Q: The target is a zinc ribbon domain-containing protein from Eubacteriales: MKGTVYLYEVSHPDYPTVTVPSIGPDSATVEAARRWGVPELWGRLAGYCTVRRGGRAARPRCTRCGREFGTAGQAAGKCPDCLRSEELHRRQMANIRGSDRRPGMRG

The starting binder is a nanobody, numbered sequentially: EVQLVESGGGLVQPGRSLTLSCAASGFTVSGYVMGWYRQAPGKQRELVAAIYRSVTYVADSVKGRFTISRDNAKNSIYLQMNSLRPEDTALYYCAAYDHRTRKDYWGQGTQVTVSS

Modelled complex:
Amino acid sequence: MKGTVYLYEVSHPDYPTVTVPSIGPDSATVEAARRWGVPELWGRLAGYCTVRRGGRAARPRCTRCGREFGTAGQAAGKCPDCLRSEELHRRQMANIRGSDRRPGMRG
Amino acid sequence: EVQLVESGGGLVQPGRSLTLSCAASGFTVSGYVMGWYRQAPGKQRELVAAIYRSVTYVADSVKGRFTISRDNAKNSIYLQMNSLRPEDTALYYCAAYDHRTRKDYWGQGTQVTVSS
Repeated sequence: MKGTVYLYEVSHPDYPTVTVPSIGPDSATVEAARRWGVPELWGRLAGYCTVRRGGRAARPRCTRCGREFGTAGQAAGKCPDCLRSEELHRRQMANIRGSDRRPGMRG
Repeated sequence: EVQLVESGGGLVQPGRSLTLSCAASGFTVSGYVMGWYRQAPGKQRELVAAIYRSVTYVADSVKGRFTISRDNAKNSIYLQMNSLRPEDTALYYCAAYDHRTRKDYWGQGTQVTVSS
């Protein structure tokens, strides 16, 4: 079952403190181990982690259009609409070079 | 005395399934980091899956095919292995890690062989 996604601050004596989105403090330690590049060591690290819950994770904002998209804690990037627009533009530019397709096309 | 006893290994054809079991004694599995490791001939031992409290880890090489679980009433952990491939052939070990004392405990291993 999905839970509310919070930002968790995860500390460990041997690794830099990281902030990760997660549905719980135990799951946050898994994400921290991945962030540290050692997901296979999670089991050895988890008992030494200190986890502090922060605020709710925000939905990301599209790096192109600025609008919120996706689910809370989802990685930043371009929203699906902007990704589709870029792909369409790319196809249109390729078409202009060698196409006889016509203006009846519109969005 | 801490003991871990694996069972469920065997010879199976590619695409089939196996369930490995690990019965623990001398400690309560819910208090430890429990895991499955495997070692194929000529290769380094690798972590396959681990479980601690309510969270699991599964190595990328077996994600989507293997699932670890824990039964606290039977003081046991399991590895469900689906869609087995020849490269899953290895000696599989149950392991427990006590983060308070930093000690590992290992079973004797159970052989899984995936072959026509």

A: All structures and outcomes here are computed, not measured, and real binding may differ.

Q: With Y52->L and V55->W, would the binder hold the target more firmly?

A: No, less firmly, by prediction. In the binder's CDR2 loop, Y52 rests against target W42 and A46, and V55 against target D26, S27, V30 and W42. Tryptophan may be too bulky there, but the variant cannot be placed reliably.

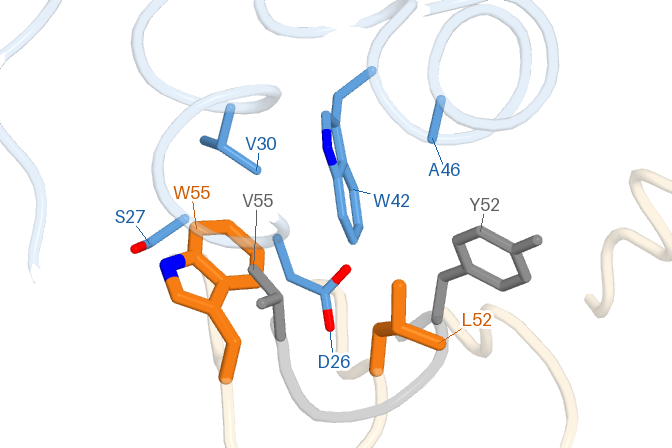
V55->W and Y52->L near target D26, W42 and A46, with old side chains gray, new ones orange and target residues blue. These views use one predicted model apiece and draw its polar contacts as dashes; the description keeps to bonds found in a majority of the models.

Q: Are A50->F, H99->L and D104->Y deleterious to binding?

A: Yes, they are predicted to be deleterious. Binder A50 touches target W42, H99 meets target G47 and Y48, and D104 forms a salt bridge with target R44. The new contacts are uncertain, though tyrosine cannot supply that negative charge.

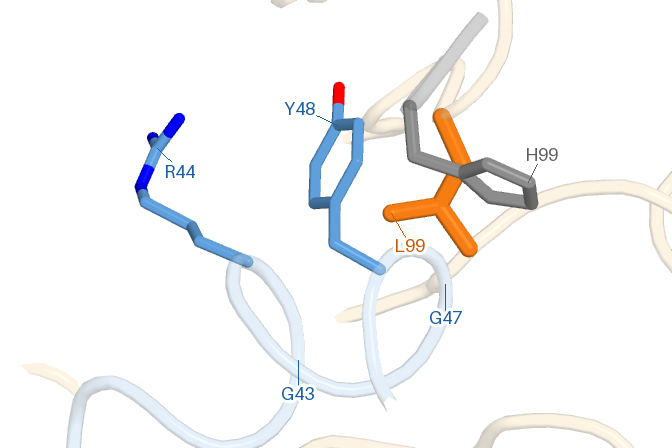
H99->L, overlaid on the earlier pose, near target G47 and Y48.

Q: Is the R53->Y, V55->L, Y97->R variant a stronger binder?

A: No, it is modelled as weaker, with no dependable pose. It removes the charge pairing binder R53 with target D26, and puts arginine where Y97 lies against target R44, possibly causing repulsion.

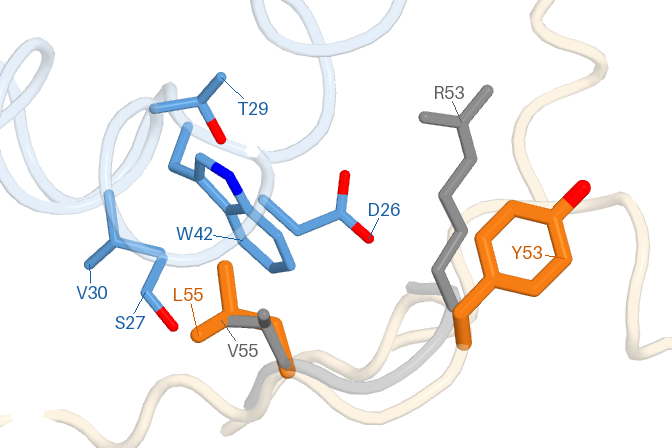
V55->L and R53->Y, overlaid on the earlier pose, near target D26 and W42.

Q: Are V55->A, Y97->F and T101->L worth making?

A: Probably, yes. A gain is predicted, and this becomes the parent sequence. The smaller A55 keeps target D26 and W42, perhaps making room for binder S54's new backbone hydrogen bond to D26. F97 touches target G43 as well as R44, while binder R102 loses its hold on target Y48. Position 101 makes no lasting contact either way.

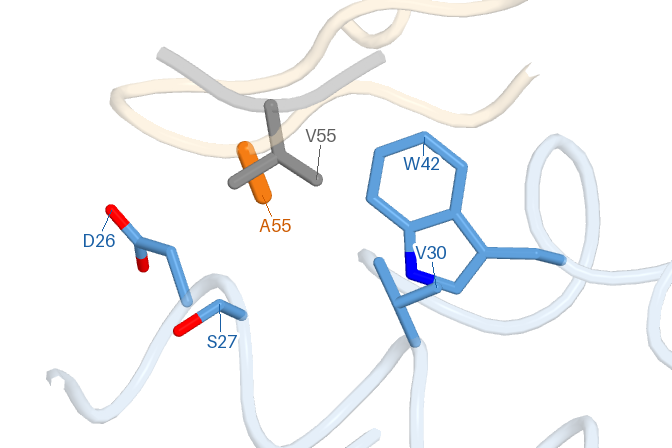
V55->A beside target D26, S27, V30 and W42.

Q: What is the effect of A50->R and Y52->R?

A: Negative, and strongly so in the prediction. Both original residues lean on target W42. Two long, charged side chains probably fit poorly around that ring, though their placement is unresolved.

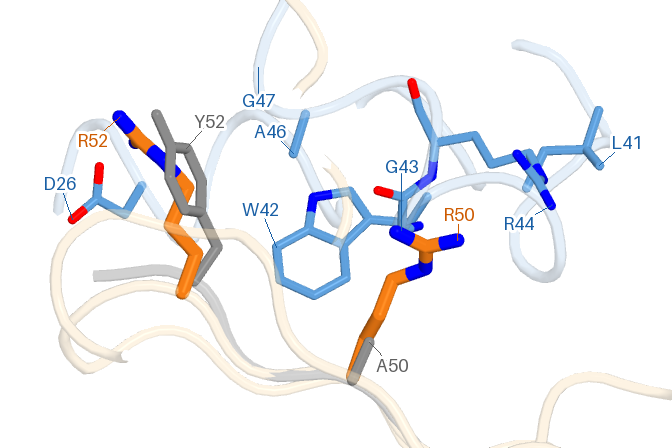
Y52->R and A50->R, overlaid on the earlier pose, near target W42 and A46.

Q: Do S54->Y and R102->M weaken the interaction?

A: Yes, weakening is expected. Binder S54 hydrogen-bonds to target D26, whereas R102 only grazes target Y48. That makes losing the small serine the likelier cause, but no trustworthy pose confirms it.

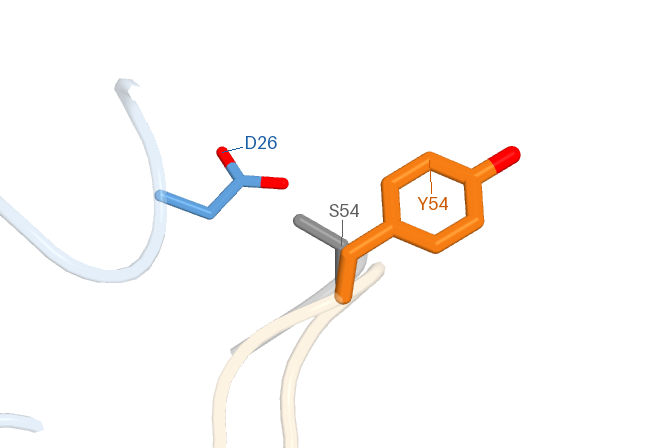
S54->Y beside target D26.

Q: Would I51->L, R53->T and S54->D give a firmer hold?

A: No, a far looser one is predicted, with unclear geometry. Binder I51 hardly reaches target W42, but R53 and S54 both engage target D26. Removing a positive charge and adding a negative one plausibly repels that aspartate.

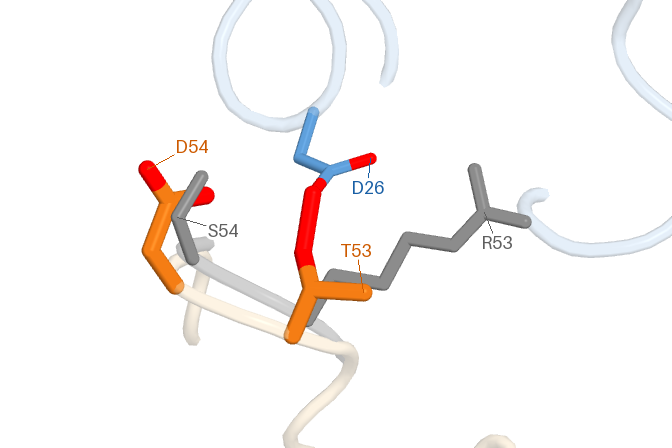
R53->T and S54->D beside target D26.

Q: Are Y52->N, Y57->V and F97->S deleterious?

A: Yes, severely, by prediction. The binder loses three rings that together cover target P39, E40, W42, G43, R44 and A46. Smaller side chains probably cannot fill that space, and no convincing pose emerges.

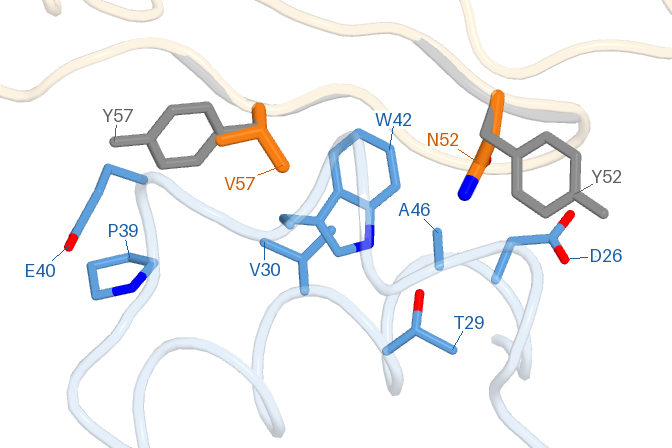
Y57->V and Y52->N, overlaid on the earlier pose, near target P39, W42 and A46.

Q: Is the V33->S, Y52->F, T56->S variant stronger?

A: Yes, it is computed to be far stronger and becomes the parent sequence. In CDR1, S33 replaces valine's packing with a hydrogen bond to the backbone of target G43, a plausible contributor. F52 adds target G47 to W42 and A46, while S56 stays peripheral. At target Y48, binder R102 regains contact and H99 loses a backbone hydrogen bond.

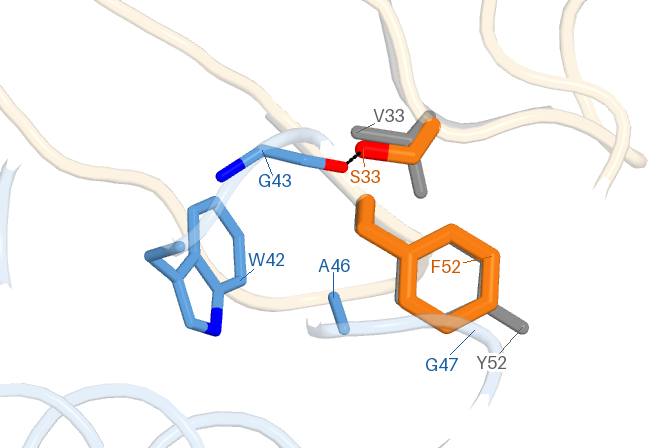
Y52->F and V33->S beside target W42, G43, A46 and G47.

Q: Are R53->W, S56->M and H99->Q worthwhile?

A: Probably not; binding is predicted to fall sharply. The edits remove the salt bridge to target D26 and the histidine ring lying on target G47 and Y48. Either could matter, but the new arrangement is uncertain.

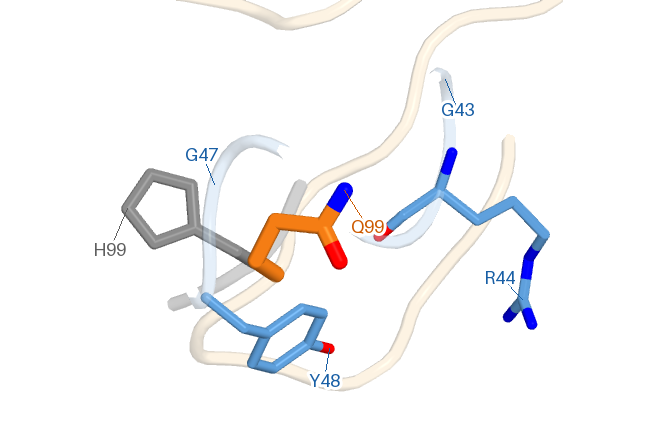
H99->Q, overlaid on the earlier pose, near target G47 and Y48.

Q: What is the effect of S33->Q, S56->M and H99->L?

A: Strongly negative, as modelled. Q33 bonds to the target backbone at R44 instead of G43, and binder F97 leaves G43. M56 remains marginal, and L99 still meets target G47 and Y48, even adding a backbone hydrogen bond. These contacts don't explain so large a drop.

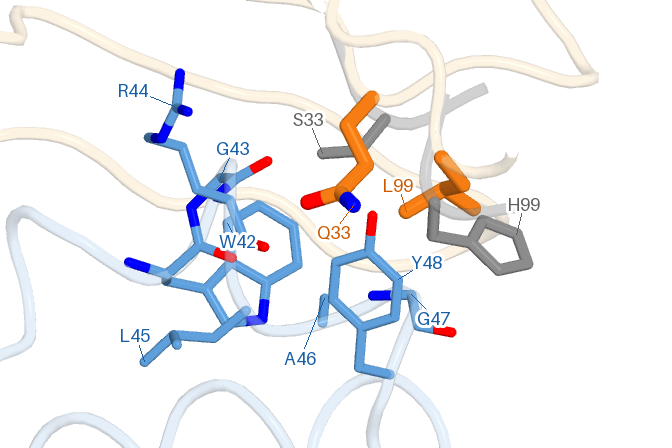
S33->Q and H99->L beside target G43, R44, G47 and Y48.

Q: Do F52->Y and L101->T weaken the interaction?

A: No, it is predicted to tighten, and both reversions join the parent sequence. Y52 keeps the same partners, and T101 has no stable contact. Elsewhere, binder H99 gains hydrogen bonds to the backbone of target G43 and R44, which may explain the gain. Binder S33 also settles against that glycine as F97 leaves it.

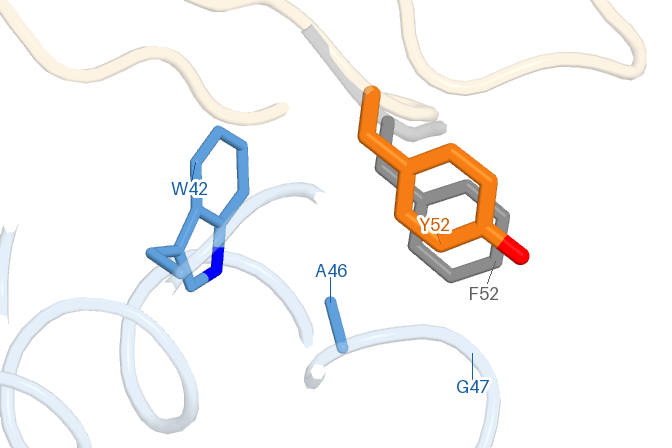
F52->Y beside target W42, A46 and G47.

Q: Would the binder hold more firmly with S33->N, I51->V and S56->G?

A: No, much less firmly, by prediction. N33 adds a hydrogen bond to the backbone of target W42, but binder H99 loses its bonds to target G43 and R44, perhaps a poor trade. V51 and G56 remain on the fringe, though glycine could loosen the loop.

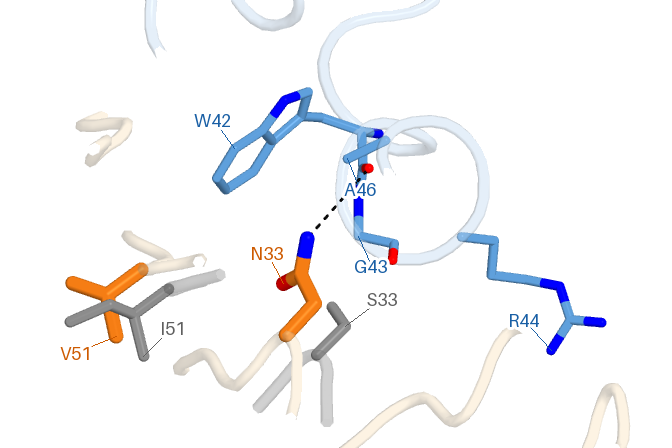
S33->N and I51->V near target W42, G43 and R44.

Q: Are Y52->L, A55->M and R102->F deleterious?

A: Yes, a large loss is expected, and the pose is unreliable. Binder Y52 and A55 both touch target W42, and R102 touches target Y48. Losing the ring at 52 while enlarging 55 may again spoil the fit.

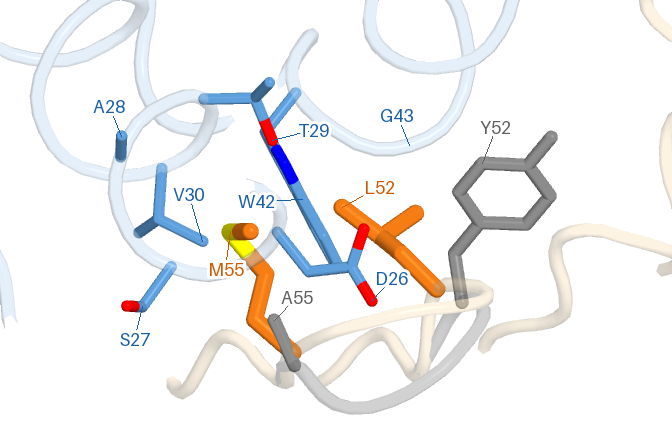
Y52->L and A55->M, overlaid on the earlier pose, near target D26 and W42.

Q: Is the R53->K, S56->I, F97->H variant stronger?

A: No, it is predicted to be weaker. K53 touches target D26 without the salt bridge, suggesting that charge alone is insufficient. I56 stays peripheral. H97 keeps target R44 and hydrogen-bonds to target Y48, but binder H99 loses its bond to that arginine's backbone.

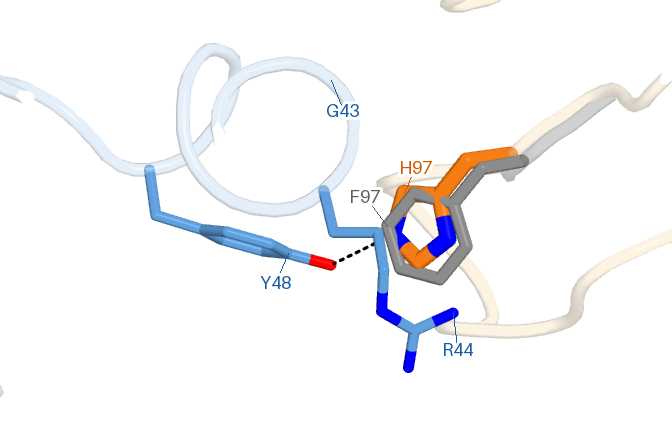
F97->H beside target G43, R44 and Y48.

Q: Are Y57->N, F97->K and D104->N worth making?

A: Probably not; binding is predicted to fall. N57 keeps the tyrosine's contacts with target V30 and W42 and hydrogen-bonds to target R34 and the P39 backbone. However, N104 loses the salt bridge to target R44, and K97 sets a like charge against it, which may outweigh those bonds.

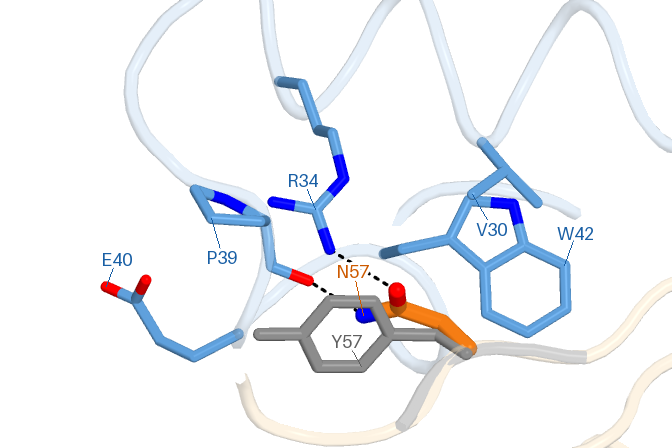
Y57->N beside target V30, R34, P39 and W42.

Q: What is the effect of S54->N, F97->N and H99->G?

A: Strongly negative in the prediction. N54 retains target D26, and N97 retains target R44. G99 keeps only a backbone bond to target Y48, losing histidine's packing and its bonds to the target backbone at G43, R44 and G47. That seems the main cost.

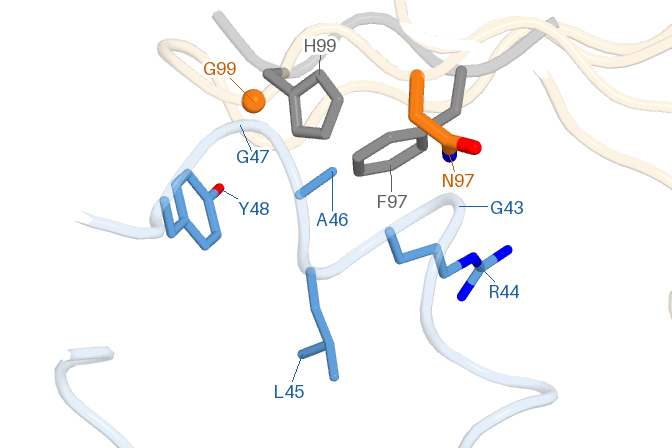
H99->G and F97->N beside target G43, R44, G47 and Y48.

Q: Do Y52->E, R53->N and R102->F weaken the interaction?

A: Yes, greatly, as computed. The binder gives up its ring on target W42, its salt bridge to target D26 and its arginine on target Y48. Glutamate might also repel that aspartate, but no reliable pose shows this.

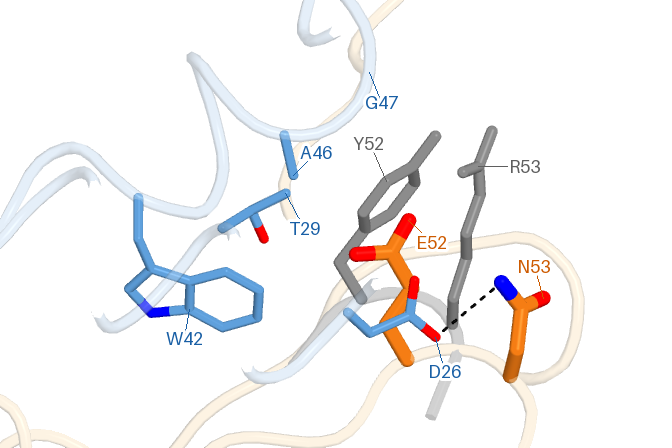
Y52->E and R53->N near target D26, W42 and A46.

Q: Which design is best overall?

A: The one carrying V33->S, V55->A, T56->S and Y97->F, predicted to bind far better than the start through a confidently modelled interface: EVQLVESGGGLVQPGRSLTLSCAASGFTVSGYSMGWYRQAPGKQRELVAAIYRSASYVADSVKGRFTISRDNAKNSIYLQMNSLRPEDTALYYCAAFDHRTRKDYWGQGTQVTVSS

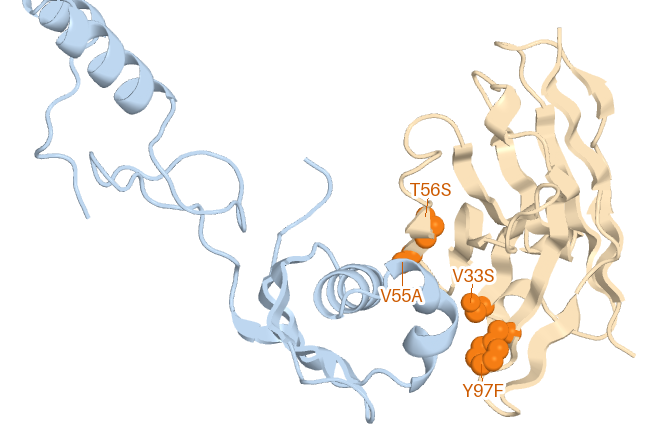
The final complex, with the target pale blue, the binder pale orange and side chains changed from the start as orange spheres.

Q: What does this target want from a binder?

A: The edits come in groups, so individual preferences are inferences. On this helical surface, the predictions favor surrounding target W42 with aromatic binder residues Y52 and Y57 and small ones, A50 and A55. They favor binder R53 and S54 against target D26, and an uncharged ring at binder 97 plus acidic D104 against target R44. The target backbone around G43 and G47 suits compact hydrogen-bonding partners, binder S33 and H99.

They disfavor bulk at binder positions 50 and 55, longer side chains at 33, replacing H99, stripping the aromatic rings, and breaking either salt bridge.